The target is an RNA-binding protein from Thermanaerovibrio.

Target sequence: MGGLGEDVFVPGRLVWVKRGACAGRWCVVLGRDLDGRVLVADGDCRSVLRPKRKNPKHLQPSSVVIEEVARLVSGGGSLNDGRIVSLISTRVGTLGV

Starting binder sequence: QIDLSKLSRAERRRLLELLMEAEMRDLWREYMAARRAGKADRKAYKKRARRLMRRMKKLAREMGVADMVDYDEDEEDEDDQ

Computed backbone of the complex, before any changes:
């Protein structure tokens, strides 16, 4: 996903982890911290309650933004791990179409 | 017939993006199928993911778009534990 100079790591963005303990997993972006690290979780290796702080270089963004996640983060709602696992599984299945 | 020397840098980036996305999807699908079967091996999957990234890094260099996968392998990721 080559961005057009805009920040592609928006809440709900589906990303693949290139490096680290969760390498190879698809995660969803929950936001950014003040240092510019990207907060990610997959509901499995990394709970939405304890997101991983990742260097953006260690993430491969996809073309997919999961709208339910974007809405809940923007509105201050809660996500649960089981729902995140389900959402990721569904949307990864749509990649490359 | 595609000649990479005749593609713009933007076109080469797009091709690599599509390839990476498909490879990452397929690798993950295989792992999830193994999990459903009770046969998943997390360490083996992590090794396969690293191998995929090494292949993509080599390809990005060959395609003149190394910046797409160029990251500091020695950099600590403080929350990667």
């Amino acid at each position: 996903m080559g961005g057009l100079g805009e920040d592609v790591f928006v809440p709900g963005r589906l990303v693949w982890v290139k490096r680290g303990a969760c390498a190879g997993r698809w995660c969803v972006v929950l936001g950014r911290d003040l240092d510019g690290r990207v907060l990610v979780a997959d509901g499995d290796c990394r709970s939405v309650l304890r997101p991983k702080r990742k260097n953006p270089k260690h993430l491969q963004p996809s073309s997919v933004v999961i709208e339910e996640v974007a809405r809940l983060v923007s509105g201050g709602g809660s996500l649960n791990d089981g729902r995140i696992v389900s959402l990721i599984s569904t949307r990864v299945g749509t990649l490359g179409v | 017939q595609i000649d990479l020397s005749k593609l713009s840098r933007a076109e080469r980036r797009r091709l690599l993006e599509l390839l990476m996305e498909a490879e990452m999807r397929d690798l993950w699908r295989e792992y999830m199928a193994a999990r459903r079967a009770g046969k998943a091996d997390r360490k083996a999957y992590k090794k396969r993911a690293r191998r995929l990234m090494r292949r993509m890094k080599k390809l990005a260099r060959e395609m003149g778009v190394a910046d797409m996968v160029d990251y500091d392998e020695d950099e600590e990721d403080e929350d990667d534990q």

All structures and binding effects described here come from computational prediction, not from measurement.

## Round 1

Ala49Trp enlarges a residue in the binder's second helix that rests against target Trp16. With it in place, predicted binding falls. The new ring reaches target Lys18, Ala23 and Gly24, but both it and binder Leu52 lose Trp16, suggesting that it is too bulky to sit where alanine does.

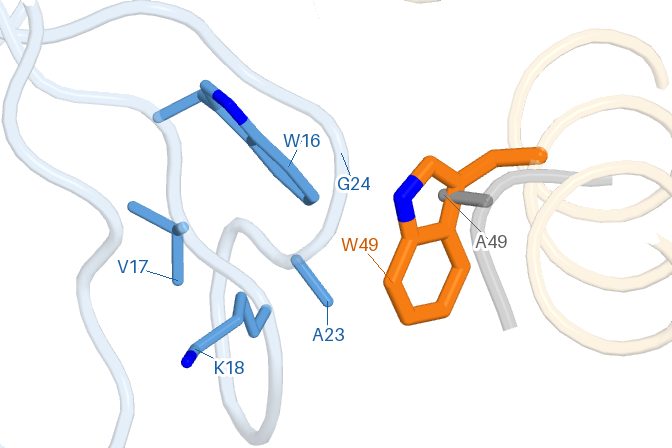
Ala49Trp near target Trp16, Lys18, Ala23 and Gly24, with the old side chain gray, the new one orange and target residues blue. These views use one predicted model apiece and draw its polar contacts as dashes; the description keeps to bonds found in a majority of the models.

## Round 2

Asp80Glu lengthens a residue in the binder's acidic tail that contacts target Gly20 and forms a salt bridge with Lys54. Following this mutation, the modelled complex is about equally stable. Glutamate only grazes target Lys52, so the original salt bridge appears dispensable.

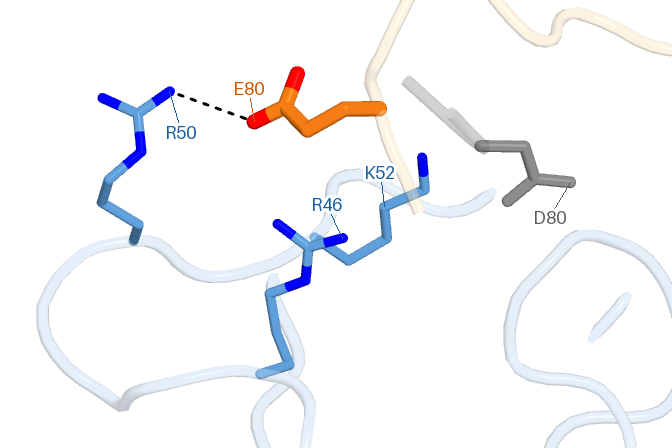
Asp80Glu near target Arg46, Arg50 and Lys52, with the old binder laid onto the new pose.

## Round 3

Gln81Asn shortens the binder's last residue, which brushes target Ala21. Should it be made, recognition of the target is expected to continue essentially unaltered. Asparagine finds no lasting partner, and there was probably little to lose.

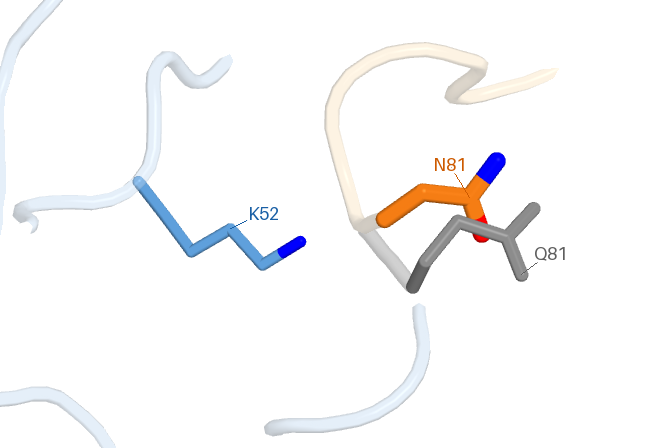
Gln81Asn near target Lys52.

## Round 4

Trp28Met replaces a ring in the binder's first helix that lies against target Arg25, Trp26 and Val92, while Gln81Trp enlarges the terminal residue beside target Ala21. The computed binding call for the pair is a large loss. The binder can no longer be placed reliably on the target. Losing the broad aromatic face at position 28 is a plausible cause, but the two effects cannot be separated.

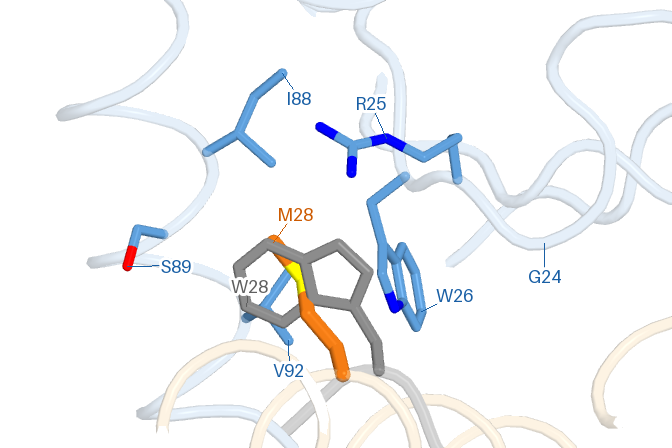
Trp28Met near target Arg25, Trp26 and Val92.

## Round 5

Arg25Ile alters a first-helix residue of the binder that contacts target Val92 and Leu95 and hydrogen-bonds to the Leu95 backbone. Once it is introduced, the predicted interaction persists much as before. Isoleucine keeps the Leu95 contact. Binder Glu21 loses its bond to the target Ser63 backbone, while binder Arg42 gains a salt bridge with target Asp44. Nonpolar contact may be enough here.

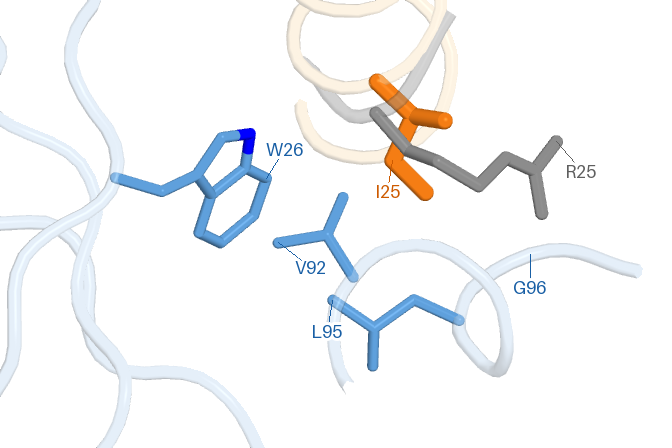
Arg25Ile near target Trp26, Val92 and Leu95.

## Round 6

Arg29Met removes a first-helix hydrogen bond to the target Gly93 backbone, and Glu78Arg reverses a tail charge that skims target Arg37. As for this pair, the binder is predicted to bind about as well as before. Met29 just reaches target Val92, Arg78 has no stable partner, and binder Glu21 again releases target Ser63. Neither original side chain seems essential.

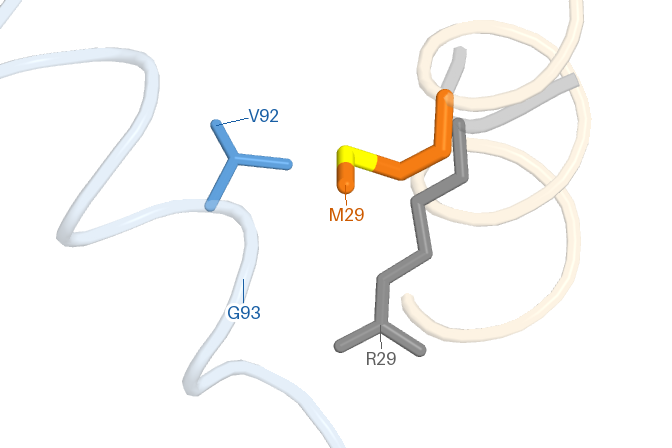
Arg29Met near target Val92 and Gly93.

## Round 7

Gln81Met makes the binder's terminal residue, lightly touching target Ala21, nonpolar. With it in place, predicted binding stays level. Like asparagine, methionine makes no persistent contact, consistent with a loose chain end.

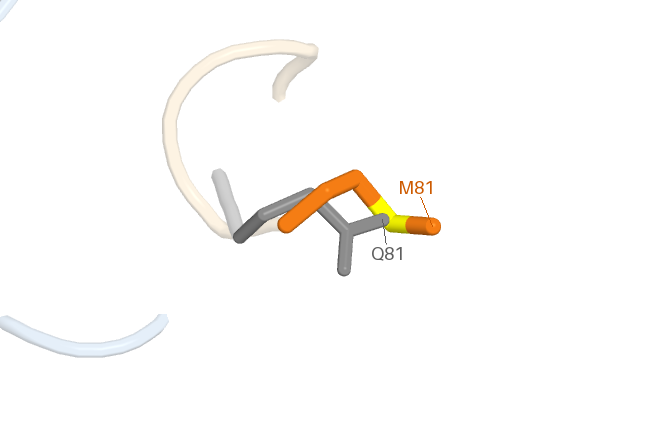
Gln81Met, with the old binder laid onto the new pose and no target residue close enough to draw.

## Round 8

Trp28Leu puts a branched aliphatic side chain in place of the ring against target Arg25, Trp26 and Val92. Glu75Gln neutralizes a tail residue whose backbone hydrogen-bonds to target Arg19. Following these mutations, the modelled complex is far less stable. No dependable binding arrangement emerges. This echoes round 4, but the lost charge could matter as much as the lost ring.

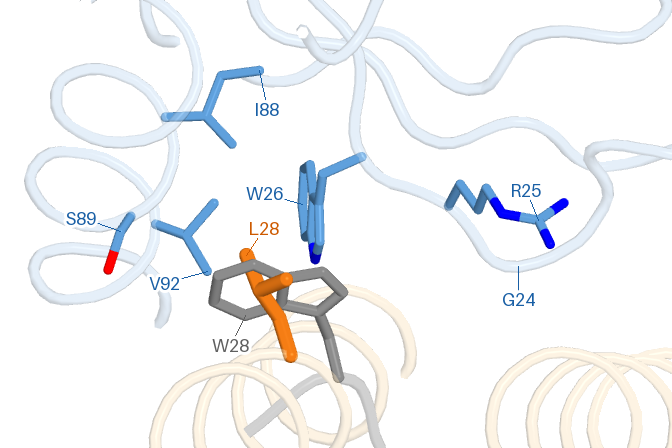
Trp28Leu near target Arg25, Trp26 and Val92.

## Round 9

Leu27Tyr changes a first-helix residue at the edge of target Trp16, and Met53Tyr a second-helix residue against target Trp16 and Lys18. Should both be made, recognition is expected to deteriorate. Tyr27 meets target Trp16 and Gly24, while Tyr53 keeps only Lys18. Binder Tyr45 loses its hydrogen bond and packing with target Gly24, and binder Met68 its backbone bond to target Lys18. Together, the added rings may crowd this surface.

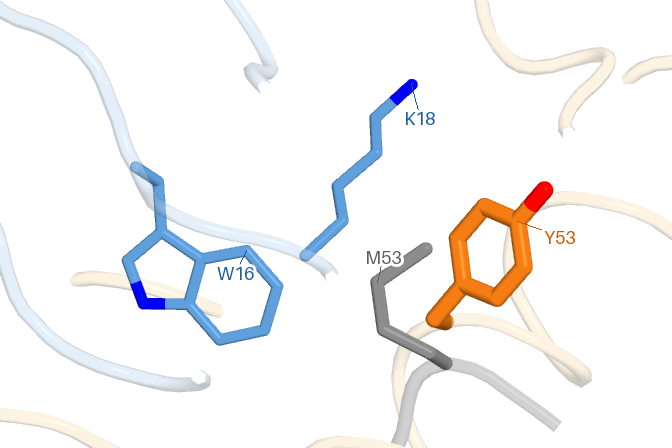
Met53Tyr near target Trp16 and Lys18.

## Round 10

Asp79Asn neutralizes a tail residue that lies along target Lys52 and Arg53, its backbone hydrogen-bonded to Lys52. The predicted binding call is no appreciable change. Asparagine retains only a glancing contact with Lys52, and binder Met68 loses its bond to target Lys18. This particular charge appears unnecessary despite its basic neighbors.

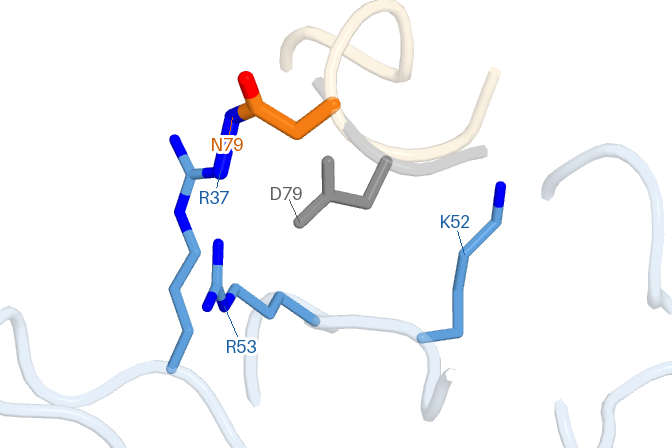
Asp79Asn near target Arg37, Lys52 and Arg53.

## Round 11

Glu21Asn shortens a first-helix residue that contacts target Ser62 and Leu95 and hydrogen-bonds to the Ser63 backbone. Once it is introduced, the modelled interaction persists at a similar strength. Asparagine keeps only Leu95, and binder Met20, Arg25 and Leu52 lose packing contacts. New hydrogen bonds may compensate, linking binder Arg42, Met68 and Asp70 to target Ala21, Gln60 and Lys18, respectively.

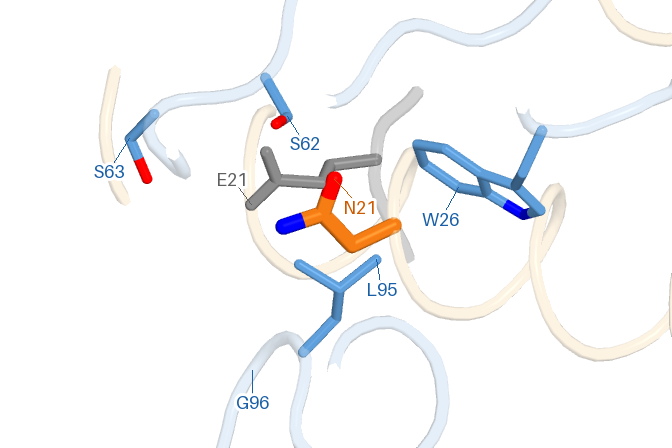
Glu21Asn near target Ser62, Ser63 and Leu95.

## Round 12

Met20Ser shrinks a first-helix side chain resting on target Gln60. Arg35His, in the same helix, replaces a residue that forms a salt bridge with target Asp44 but sits near the like charge of target Arg25. As for this pair, predicted binding ends up much worse. Ser20 hardly reaches Gln60, His35 has no steady partner, and binder Tyr71 leaves target Arg19 and His58. The lost packing, the lost salt bridge or both could be responsible.

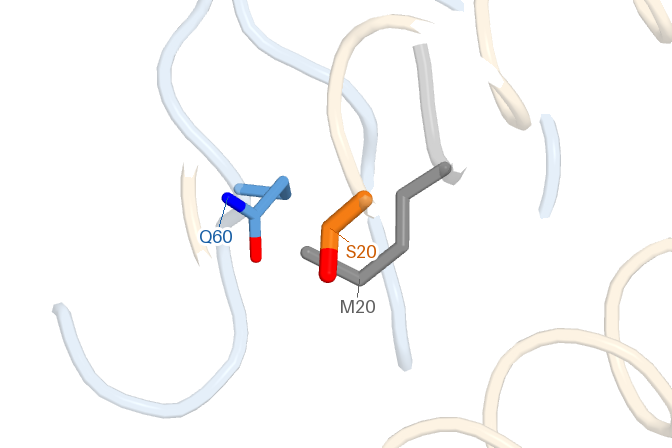
Met20Ser near target Gln60.

## Round 13

Trp28Tyr places a smaller, hydroxyl-bearing ring at the position facing target Arg25, Trp26 and Val92. With it in place, predicted binding rises sharply, and this design becomes the template.

Tyrosine keeps Arg25 and Trp26 but leaves Val92. Binder Glu21 adds a hydrogen bond to target Ser63, the Met68 backbone switches from target Lys18 to Gln60, and the Asp70 backbone takes over Lys18. Binder Tyr71 loses target His58. The smaller ring may let the binder seat better while preserving a flat face against the target's arginine and tryptophan, although similar backbone bonds brought no gain in round 11.

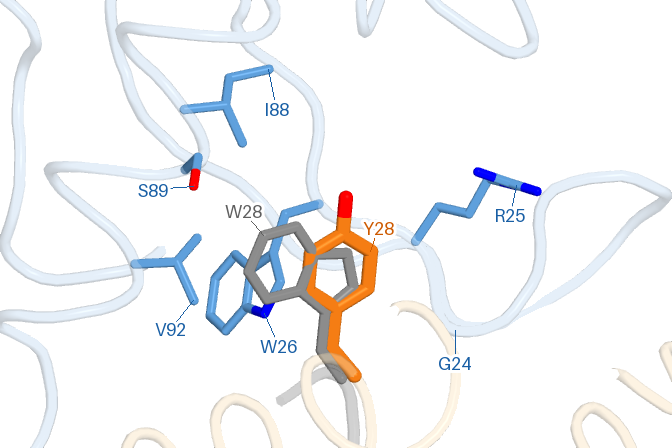
Trp28Tyr near target Arg25, Trp26 and Val92.

## Round 14

Tyr28Phe removes the hydroxyl from the ring against target Arg25 and Trp26, and Tyr31Ile replaces a nearby ring that grazes target Arg25. Following these mutations, the modelled complex is less stable. Phe28 regains target Val92, Ile31 meets target Gly24, and binder Lys46 reaches target Gly20. However, binder Met20, Glu21 and Arg25 lose packing against target Gln60, Ser62 and Leu95, respectively. The first helix may have shifted, through either mutation or both.

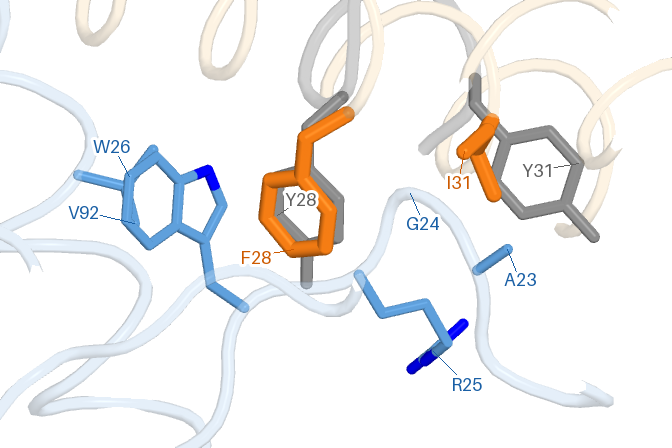
Tyr28Phe and Tyr31Ile near target Gly24, Arg25, Trp26 and Val92.

## Round 15

Glu17Asn shortens and neutralizes a first-helix residue in slight contact with target Ser63. Should it be made, recognition is expected to continue much the same. Asparagine lies against target Met1, apparently exchanging one peripheral contact for another.

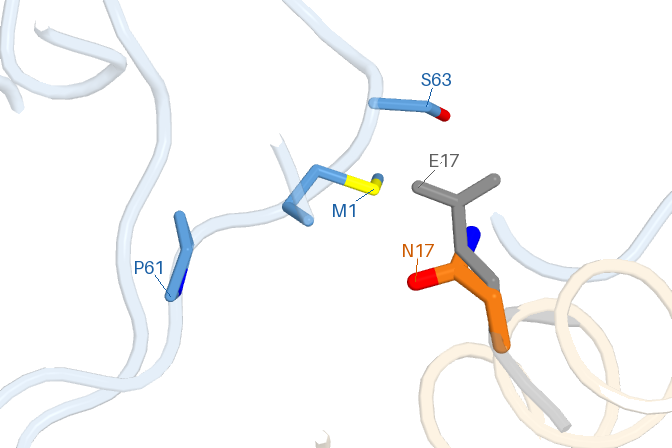
Glu17Asn near target Met1, Pro61 and Ser63.

## Round 16

Glu75Gln now appears alone, at a tail position that lies against target Arg19 and hydrogen-bonds to it through the backbone. The computed binding call is a large loss. The backbone bond survives and binder Asp79 gains one to target Asn55, but position 75 and binder Tyr71 both lose their packing against Arg19. Since glutamine is nearly the same shape as glutamate, the negative charge probably helps hold the tail on this basic patch. The result in round 8 therefore cannot be assigned to Trp28Leu alone.

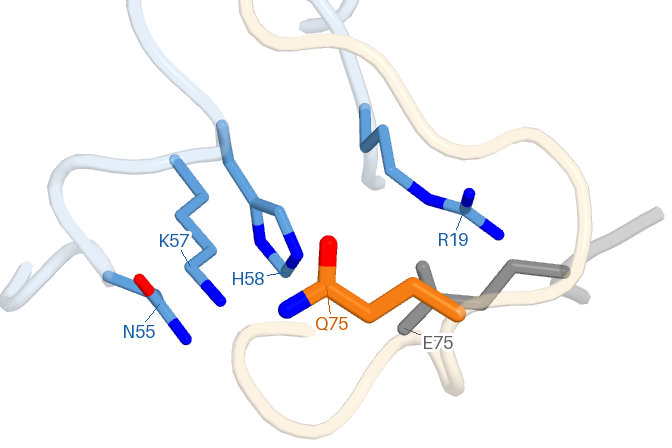
Glu75Gln near target Arg19, Asn55, Lys57 and His58.

## Round 17

Glu17Gln neutralizes the residue beside target Ser63 without shortening it. Asp70Glu lengthens a loop residue that contacts target Lys57 and bonds through its backbone to target Lys18. Once both are introduced, the predicted interaction strengthens, and they are carried forward. Gln17 hydrogen-bonds to the target Pro61 backbone, while Glu70 keeps the aspartate's contacts. Glutamine can donate a bond that glutamate cannot, and it reaches farther than asparagine. That may explain the gain, though neither mutation is tested alone.

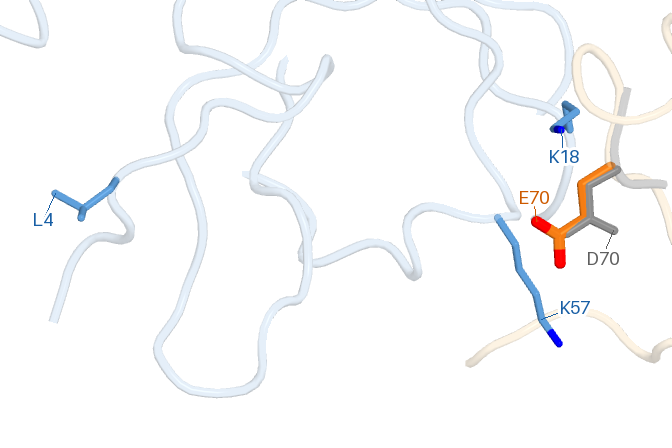
Asp70Glu near target Leu4, Lys18 and Lys57.

## Final design

The best design carries Glu17Gln, Trp28Tyr and Asp70Glu. It is predicted to bind far better than the starting binder, with a confidently modelled interface.

Final binder sequence: QIDLSKLSRAERRRLLQLLMEAEMRDLYREYMAARRAGKADRKAYKKRARRLMRRMKKLAREMGVADMVEYDEDEEDEDDQ

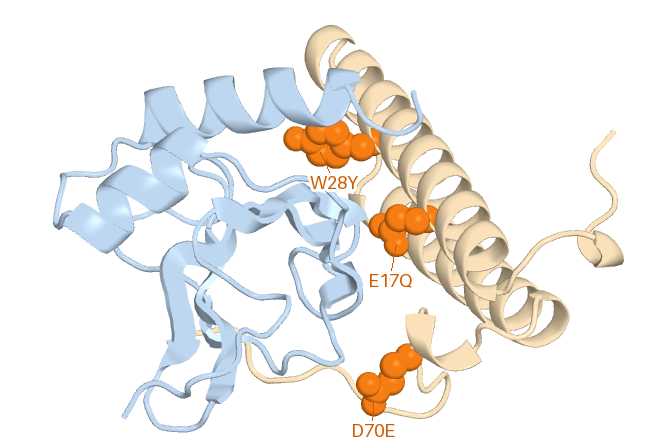
The final complex, with the target pale blue, the binder pale orange and side chains that differ from the start as orange spheres.

## What the predictions favor

On the binder's first helix, the predictions favor tyrosine at position 28, against target Arg25 and Trp26. Nearby, binder Met24 and Leu27 provide nonpolar cover for target Trp16, while Gln17 and Glu21 hydrogen-bond to target Pro61 and Ser63. On the second helix, they favor a small residue at position 49 and an undisturbed Tyr45 against target Gly24.

In the loop and tail, backbone bonds from binder positions 68, 70, 72 and 75 engage target Gln60, Lys18 and Arg19. The clearest side-chain preference is for a negative charge at position 75, where the final glutamate pairs with target Lys57 and hydrogen-bonds to His58. Binder positions 21, 25, 29 and 78 to 81 tolerate at least some substitutions in the starting design.

The predictions argue against neutralizing binder Glu75 or adding bulky rings around target Trp16. Aliphatic residues at position 28, and replacement of binder Met20, Tyr31 or Arg35, also warrant caution, although that evidence comes only from paired mutations.